Student: I'd like to learn what makes a nanobody design better against enolase-phosphatase E1 from the insect *Clastoptera arizonana*. Here are the sequences I have.
Target, enolase-phosphatase E1 (possibly one domain of it): MLNYAKYKCVFDLYFSIYDDVEPCLQKWKNLGKSICVYSSGSVQAQKLLFGKTEKGNLLPLFSAYFDTNVGQKIESKSYTRIAQKLNCQPKDILFLTDVSKEARAAAEAGLQAVLLSRPGNAPLSSQDYKDFLVISNFNELNVL
Starting nanobody: EVQLVESGGGLVQAGGSLRLSCVASGIILSRNFIAWYRQPPGNERDWVATIFRRRTVYADSVKGRFTVSRDNAKNTLYLQMNSLEPEDTATYYCWDDSNKIWGQGTLVTVSS
Which surface of the target does the binder cover?

Tutor: Mostly a greasy one. Two helical stretches of the target line it: one offers Y14 and S16, the other A45, L48 and L49. Polar loops edge the patch, with G41 and S42 on one side and K52 and T53 on the other. On the binder, F33 in CDR1 and T50, F52 and V57 in CDR2 lie against the greasy part, with W47 from the framework beside them. R55 in CDR2 and D97 in CDR3 add hydrogen bonds. Residues are numbered straight along each chain, not by an antibody scheme. Keep in mind that every structure and every binding result here was calculated; none was measured in a laboratory.

Student: So I'll call the best design so far the reference, and compare each variant with it. Take V57M with Y58W, both in CDR2. What do the old residues do?

Tutor: V57 rests against the target's L49 and K52, while Y58 only grazes K52. The double variant is predicted to diminish binding, so the reference stays as it is. The model gives no trustworthy placement for M57 or W58, so the contacts can't explain the result. One possibility is that two larger side chains crowd this edge, but the mutations came together and can't be separated.

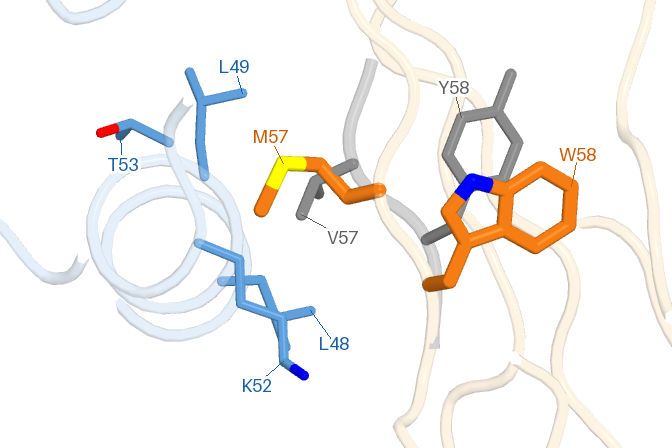
V57M and Y58W, with the old side chains in gray, the new ones in orange and the target's L48, L49, K52 and T53 in blue. Throughout, dashed lines are the polar contacts of just the one model drawn; a bond that most other predictions lack is treated as absent in the text.

Student: What about R55N in CDR2 together with D97E in CDR3?

Tutor: R55 hydrogen-bonds to the backbone of the target's S16 and touches L49 and T53. D97 hydrogen-bonds to S42, both backbone and side chain, and also lies against A45. This pair comes out behind in the prediction and is not kept. Neither new residue is placed reliably. Asparagine is shorter than arginine and glutamate is longer than aspartate, so either change may spoil the reach, but this variant can't say which matters.

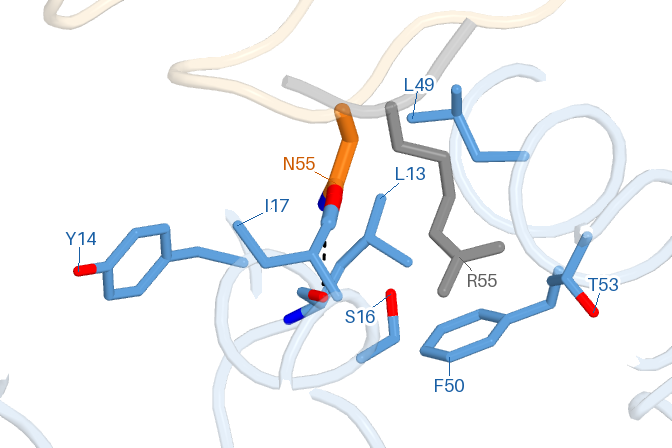
R55N, near the target's L13, Y14, S16, I17, L49, F50 and T53.

Student: Now a single mutation in CDR1, F33I. It swaps an aromatic ring for a smaller, branched side chain.

Tutor: F33 sits on the target's G41, A45 and L49. The variant is predicted to boost binding, and I33 is carried forward into the reference. The isoleucine keeps A45 and L49, gives up G41 and picks up L13. Perhaps a compact greasy side chain simply suits this patch better than a bulky ring.

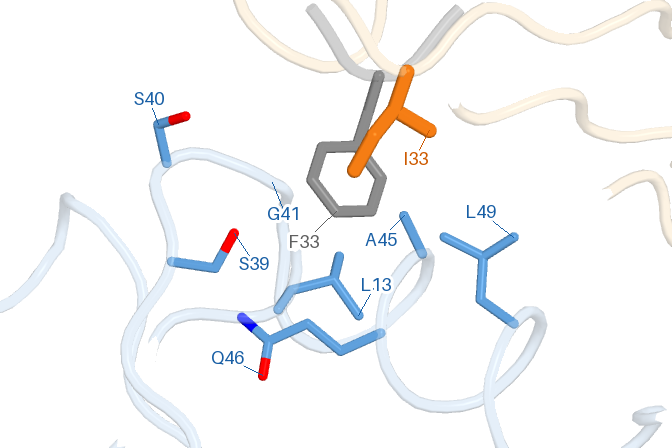
F33I, with the target's L13, S39, S40, G41, A45, Q46 and L49.

Student: With I33 in place, consider D97Q. The side chain stays polar but loses its negative charge and gets longer.

Tutor: The old residue is the one that hydrogen-bonds to the target's S42 and leans on A45. Here the variant falls far behind in the prediction, and D97 stays. Q97 has no dependable position in the model, so its new contacts are unknown. Since this is a single mutation, the predicted loss belongs to it; the likely cause is the changed charge, the changed length, or both.

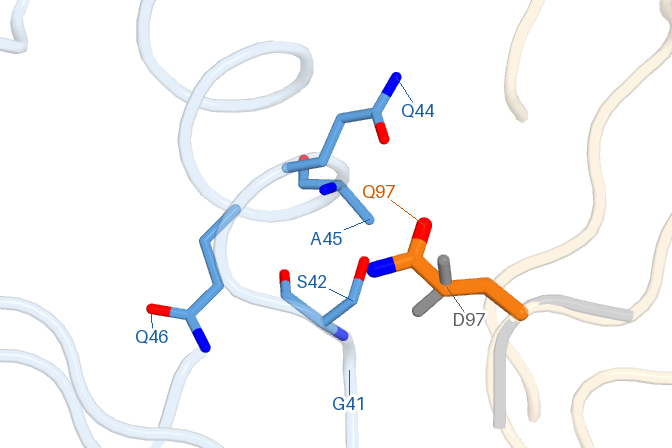
D97Q laid onto the earlier design's pose, with the target's G41, S42, Q44, A45 and Q46.

Student: Next, I33R in CDR1 with K100N in CDR3.

Tutor: I33 nestles among the target's L13, A45 and L49; K100 makes only slight contact with S42. Predicted binding drops sharply, and the reference is unchanged. Neither replacement can be placed with confidence. A charged arginine is probably a poor match for the greasy surroundings of position 33, though K100N may contribute too.

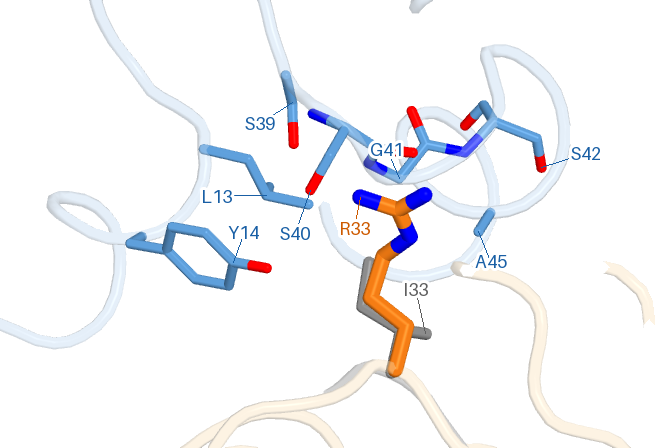
I33R laid onto the earlier design's pose, with the target's L13, Y14, S39, S40, G41, S42 and A45.

Student: And S98D with K100R, both in CDR3?

Tutor: S98 has no lasting contact with the target, and K100 still just brushes S42. Together the mutations are predicted to boost binding, and both join the reference. D98 now hydrogen-bonds to the target's S40 and to the backbone of G41. R100 hydrogen-bonds to the backbone of S40, lies against S42 and forms a salt bridge with the target's D67. Some contacts near the target's K52 and L49 disappear, yet the prediction still improves. The new polar and charged contacts are the likely reason, but this variant doesn't divide the credit.

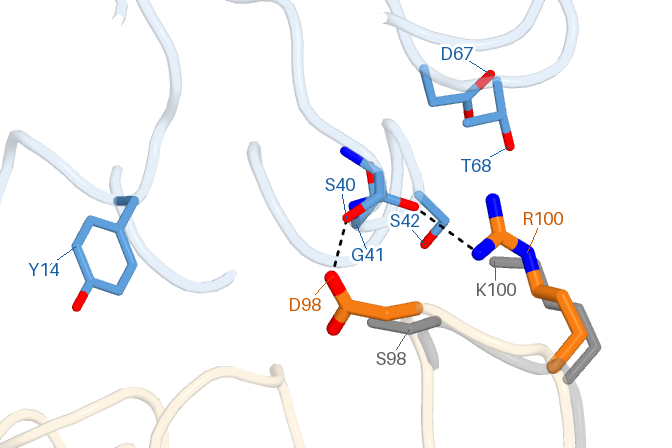
S98D and K100R, with the target's Y14, S40, G41, S42, D67 and T68.

Student: Let me bring the ring back: I33F, now combined with R55F.

Tutor: In the current reference, I33 touches the target's L13, A45 and L49. R55 has shifted: it hydrogen-bonds to the backbone of L49 and touches T53. The variant comes out far behind in the prediction, so I33 and R55 remain. F33 keeps the old contacts and adds G41, while F55 lies on S16, I17 and L49. More greasy contact evidently doesn't guarantee a better prediction. Losing the arginine's charge and hydrogen bond may hurt, but the two mutations are tangled together.

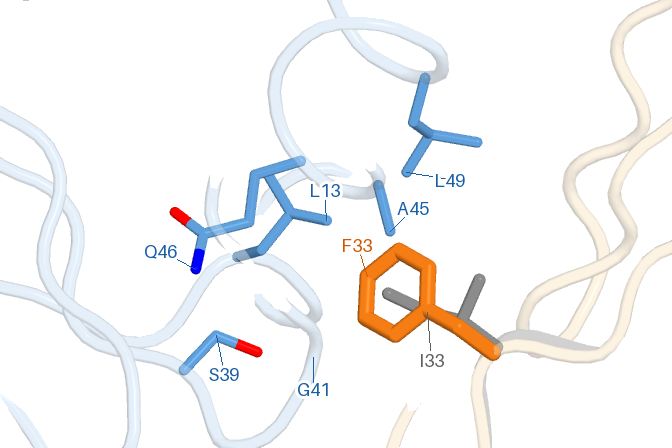
I33F, with the target's L13, S39, G41, A45, Q46 and L49.

Student: What happens with F52R in CDR2 and D98T in CDR3?

Tutor: F52 is surrounded by the target's L13, Y14, I17 and L49, and D98 holds S40 and the backbone of G41. The pair is predicted to diminish binding severely, and neither mutation is kept. R52 does gain a salt bridge with the target's D12, but it no longer touches I17. T98 only skims S40, and R100 loses its contacts with S40 and S42. A charge set in a greasy pocket and a missing charge in CDR3 could each be costly; this variant doesn't tell them apart.

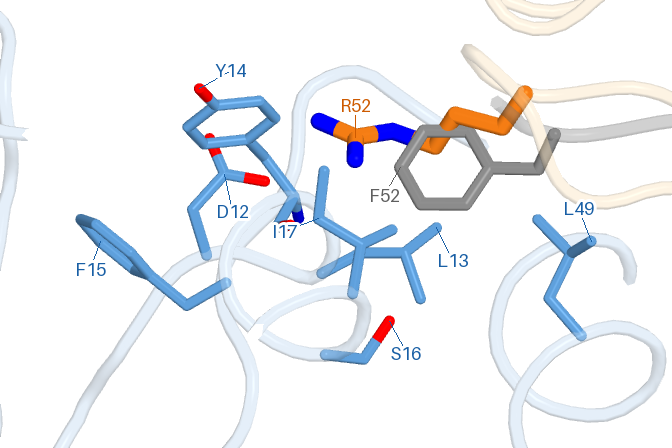
F52R, with the target's D12, L13, Y14, F15, S16, I17 and L49.

Student: Then R55G with R100E. One removes a side chain, the other reverses a charge.

Tutor: R55 bonds to the backbone of the target's L49, and R100 bridges to D67 while also holding S40 and S42. Predicted binding falls steeply, and the reference stands. Neither G55 nor E100 keeps a lasting contact with the target. E100 would bring a negative charge toward the negative D67, which is a plausible source of trouble, though the loss of R55 may matter as well.

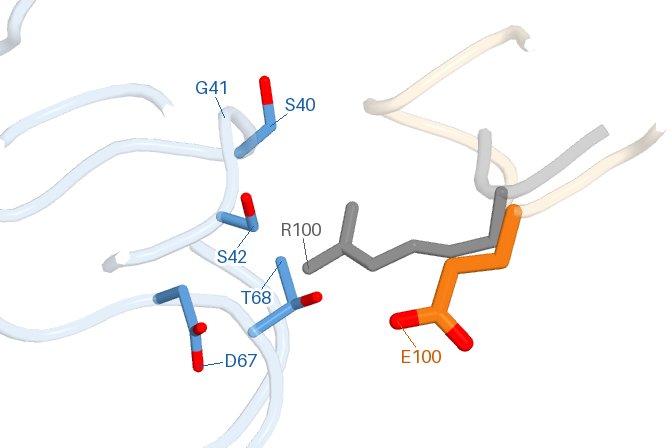
R100E, with the target's S40, G41, S42, D67 and T68.

Student: Here's another charge reversal: R53D, alongside Y58K, both in CDR2.

Tutor: R53 hydrogen-bonds to the target's Y14 and touches I17 as well. Y58 has only a glancing contact with K52. This variant comes out ahead in the prediction, and D53 and K58 both enter the reference. Yet D53 keeps only I17, and K58 has no lasting contact at all. Nearby, T50 and V57 now reach the target's L48. The contacts at the mutated positions don't explain the gain, and the two mutations can't be credited separately.

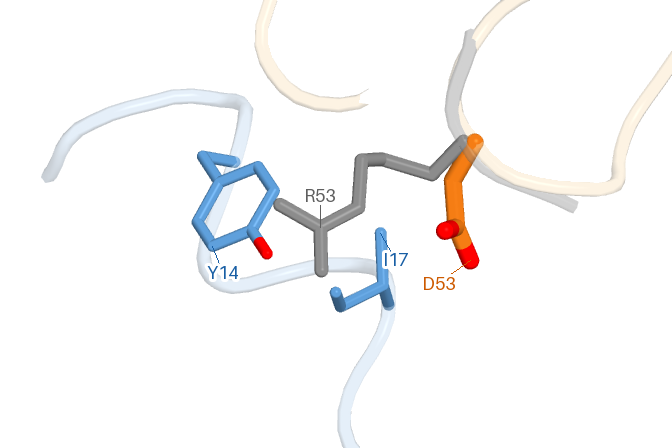
R53D, with the target's Y14 and I17.

Student: Now D98S alone. Serine is still polar, but smaller and uncharged.

Tutor: D98 hydrogen-bonds to the target's S40 and to the backbone of G41. The variant is predicted to diminish binding, so D98 stays. S98 still touches S40, but those hydrogen bonds are gone, and D97 gaining A45 doesn't make up for it. Aspartate's charge probably makes it the better partner for this polar loop.

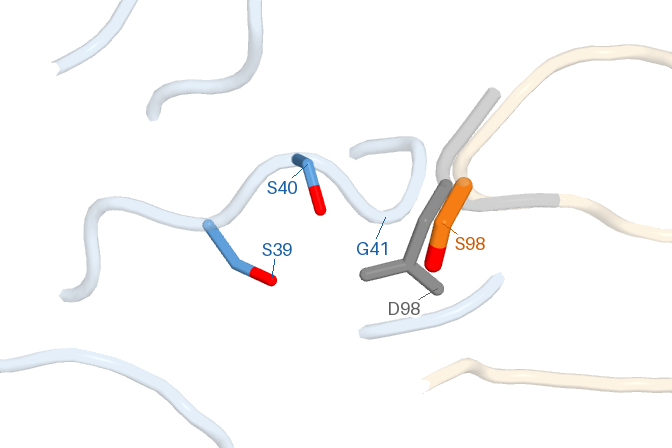
D98S, with the target's S39, S40 and G41.

Student: And I33F by itself, in the present reference?

Tutor: I33 is still packed among the target's L13, A45 and L49. Alone, the mutation comes out behind in the prediction, and isoleucine is retained. F33 reaches G41 and Q46 but lets go of L13, and T50 loses L48. As before, the larger ring seems to fit this patch less well than the compact side chain.

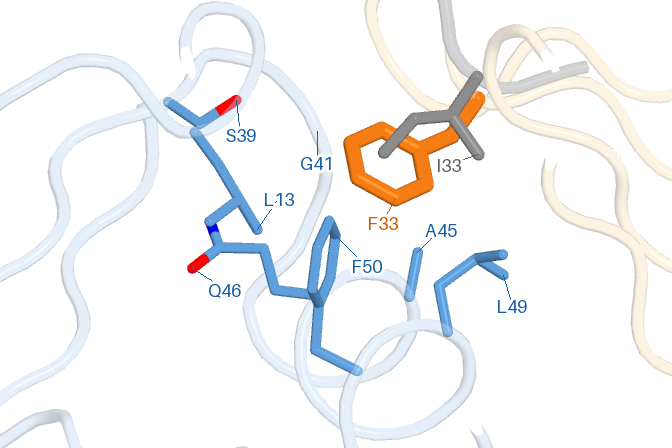
I33F, with the target's L13, S39, G41, A45, Q46, L49 and F50.

Student: How about I34M in CDR1 with F52L in CDR2?

Tutor: I34 makes no lasting contact with the target, whereas F52 covers L13, Y14, I17 and L49. The prediction barely distinguishes this variant from the reference, which is left as it was. M34 stays out of contact, and L52 touches the same target residues as the phenylalanine did. That suggests a greasy side chain is what matters at position 52, more than an aromatic one.

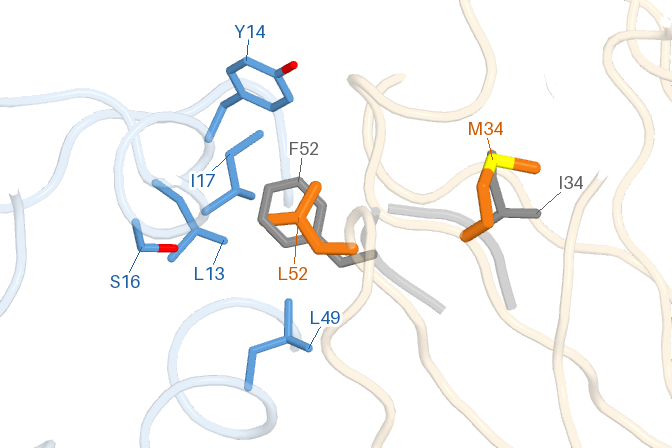
I34M and F52L, with the target's L13, Y14, S16, I17 and L49.

Student: And F52L paired with S30D, from CDR1, instead?

Tutor: S30 lies at the fringe, lightly touching the target's Y14; F52 is as before. Predicted binding is again essentially level, and neither mutation is adopted. D30 makes the same light contact, and L52 again covers the full greasy set. A mutation at the fringe may simply have little to change.

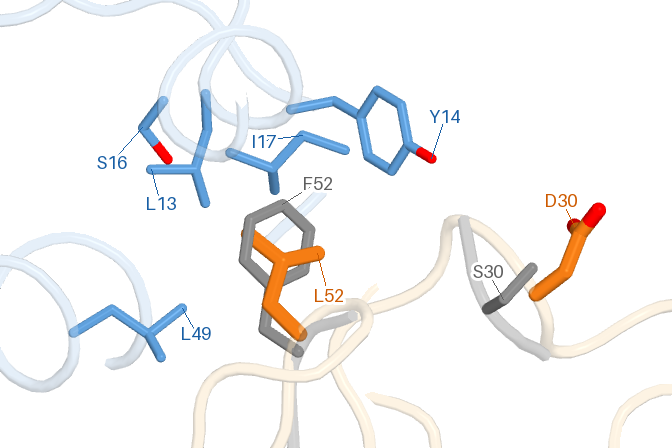
S30D and F52L, with the target's L13, Y14, S16, I17 and L49.

Student: What if R100L replaces the CDR3 arginine with something greasy?

Tutor: R100 holds the backbone of the target's S40, touches S42 and bridges to D67. On its own, this mutation is predicted to diminish binding greatly, so R100 remains. L100 has no lasting contact with the target. Leucine carries no charge to pair with D67, which is the likely reason.

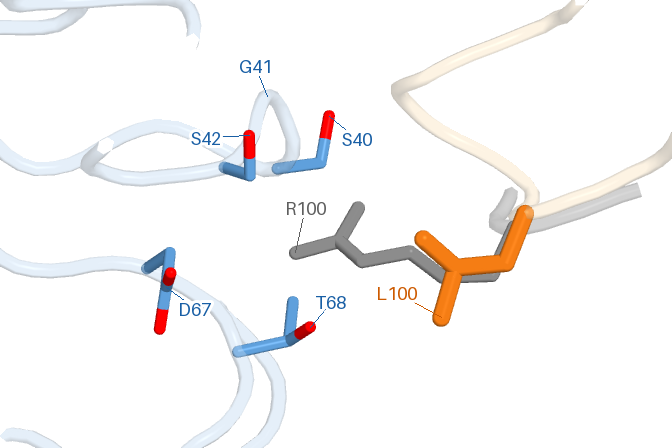
R100L, with the target's S40, G41, S42, D67 and T68.

Student: Consider R31K in CDR1 with V57R in CDR2.

Tutor: R31 lies against the target's Y14 and forms a salt bridge with the target's D98, not to be confused with the binder's own D98. V57 touches L48 and K52. The variant lands far behind in the prediction, and the reference keeps both residues. Neither new side chain is placed reliably. R57 would put a positive charge near the positive K52, a likely problem, but R31K could share the blame.

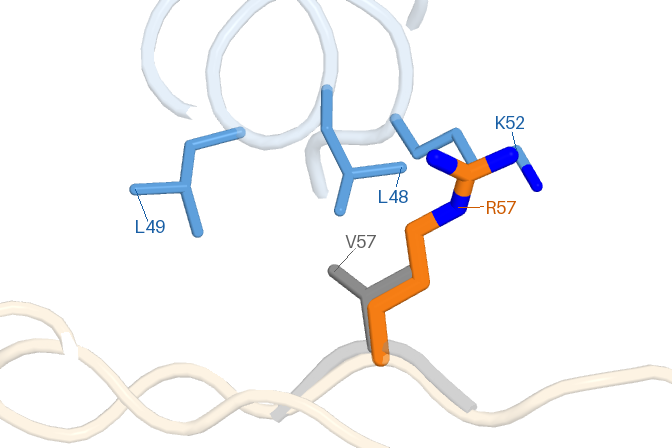
V57R laid onto the earlier design's pose, with the target's L48, L49 and K52.

Student: Where does the reference end up, then?

Tutor: It carries F33I, R53D, Y58K, S98D and K100R, and is predicted to bind far better than the starting design.
Final nanobody: EVQLVESGGGLVQAGGSLRLSCVASGIILSRNIIAWYRQPPGNERDWVATIFDRRTVKADSVKGRFTVSRDNAKNTLYLQMNSLEPEDTATYYCWDDDNRIWGQGTLVTVSS

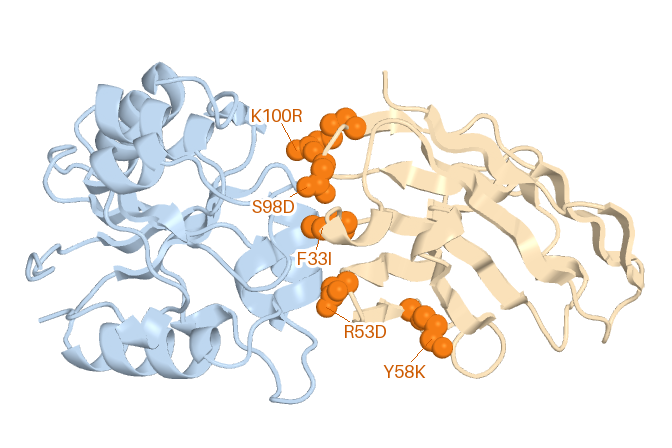
The whole final complex, with the target in pale blue, the binder in pale orange and the side chains that differ from the start as orange spheres.

Student: So what does this target want from a binder?

Tutor: The predictions favor two kinds of chemistry, each in its place. Over the greasy helices, they favor a compact greasy residue at position 33: isoleucine beats phenylalanine there, and arginine fares badly in a pair. Position 52 also wants a greasy side chain, and leucine does about as well as phenylalanine. Valine at 57 is worth keeping, since both pairs that replace it fall behind, although neither isolates it.

Against the polar loops, they favor charge in CDR3. Aspartate at 97 meets the target's S42, and aspartate at 98 meets S40 and G41. Arginine at 100 faces D67, so avoid a greasy or negative residue there.

Student: And the less certain positions?

Tutor: Keep arginine at 55 and 31, with some doubt, because each was changed only alongside another residue. D53 and K58 help as a pair, for reasons the contacts don't show. Whether any of these designs really binds is still unknown.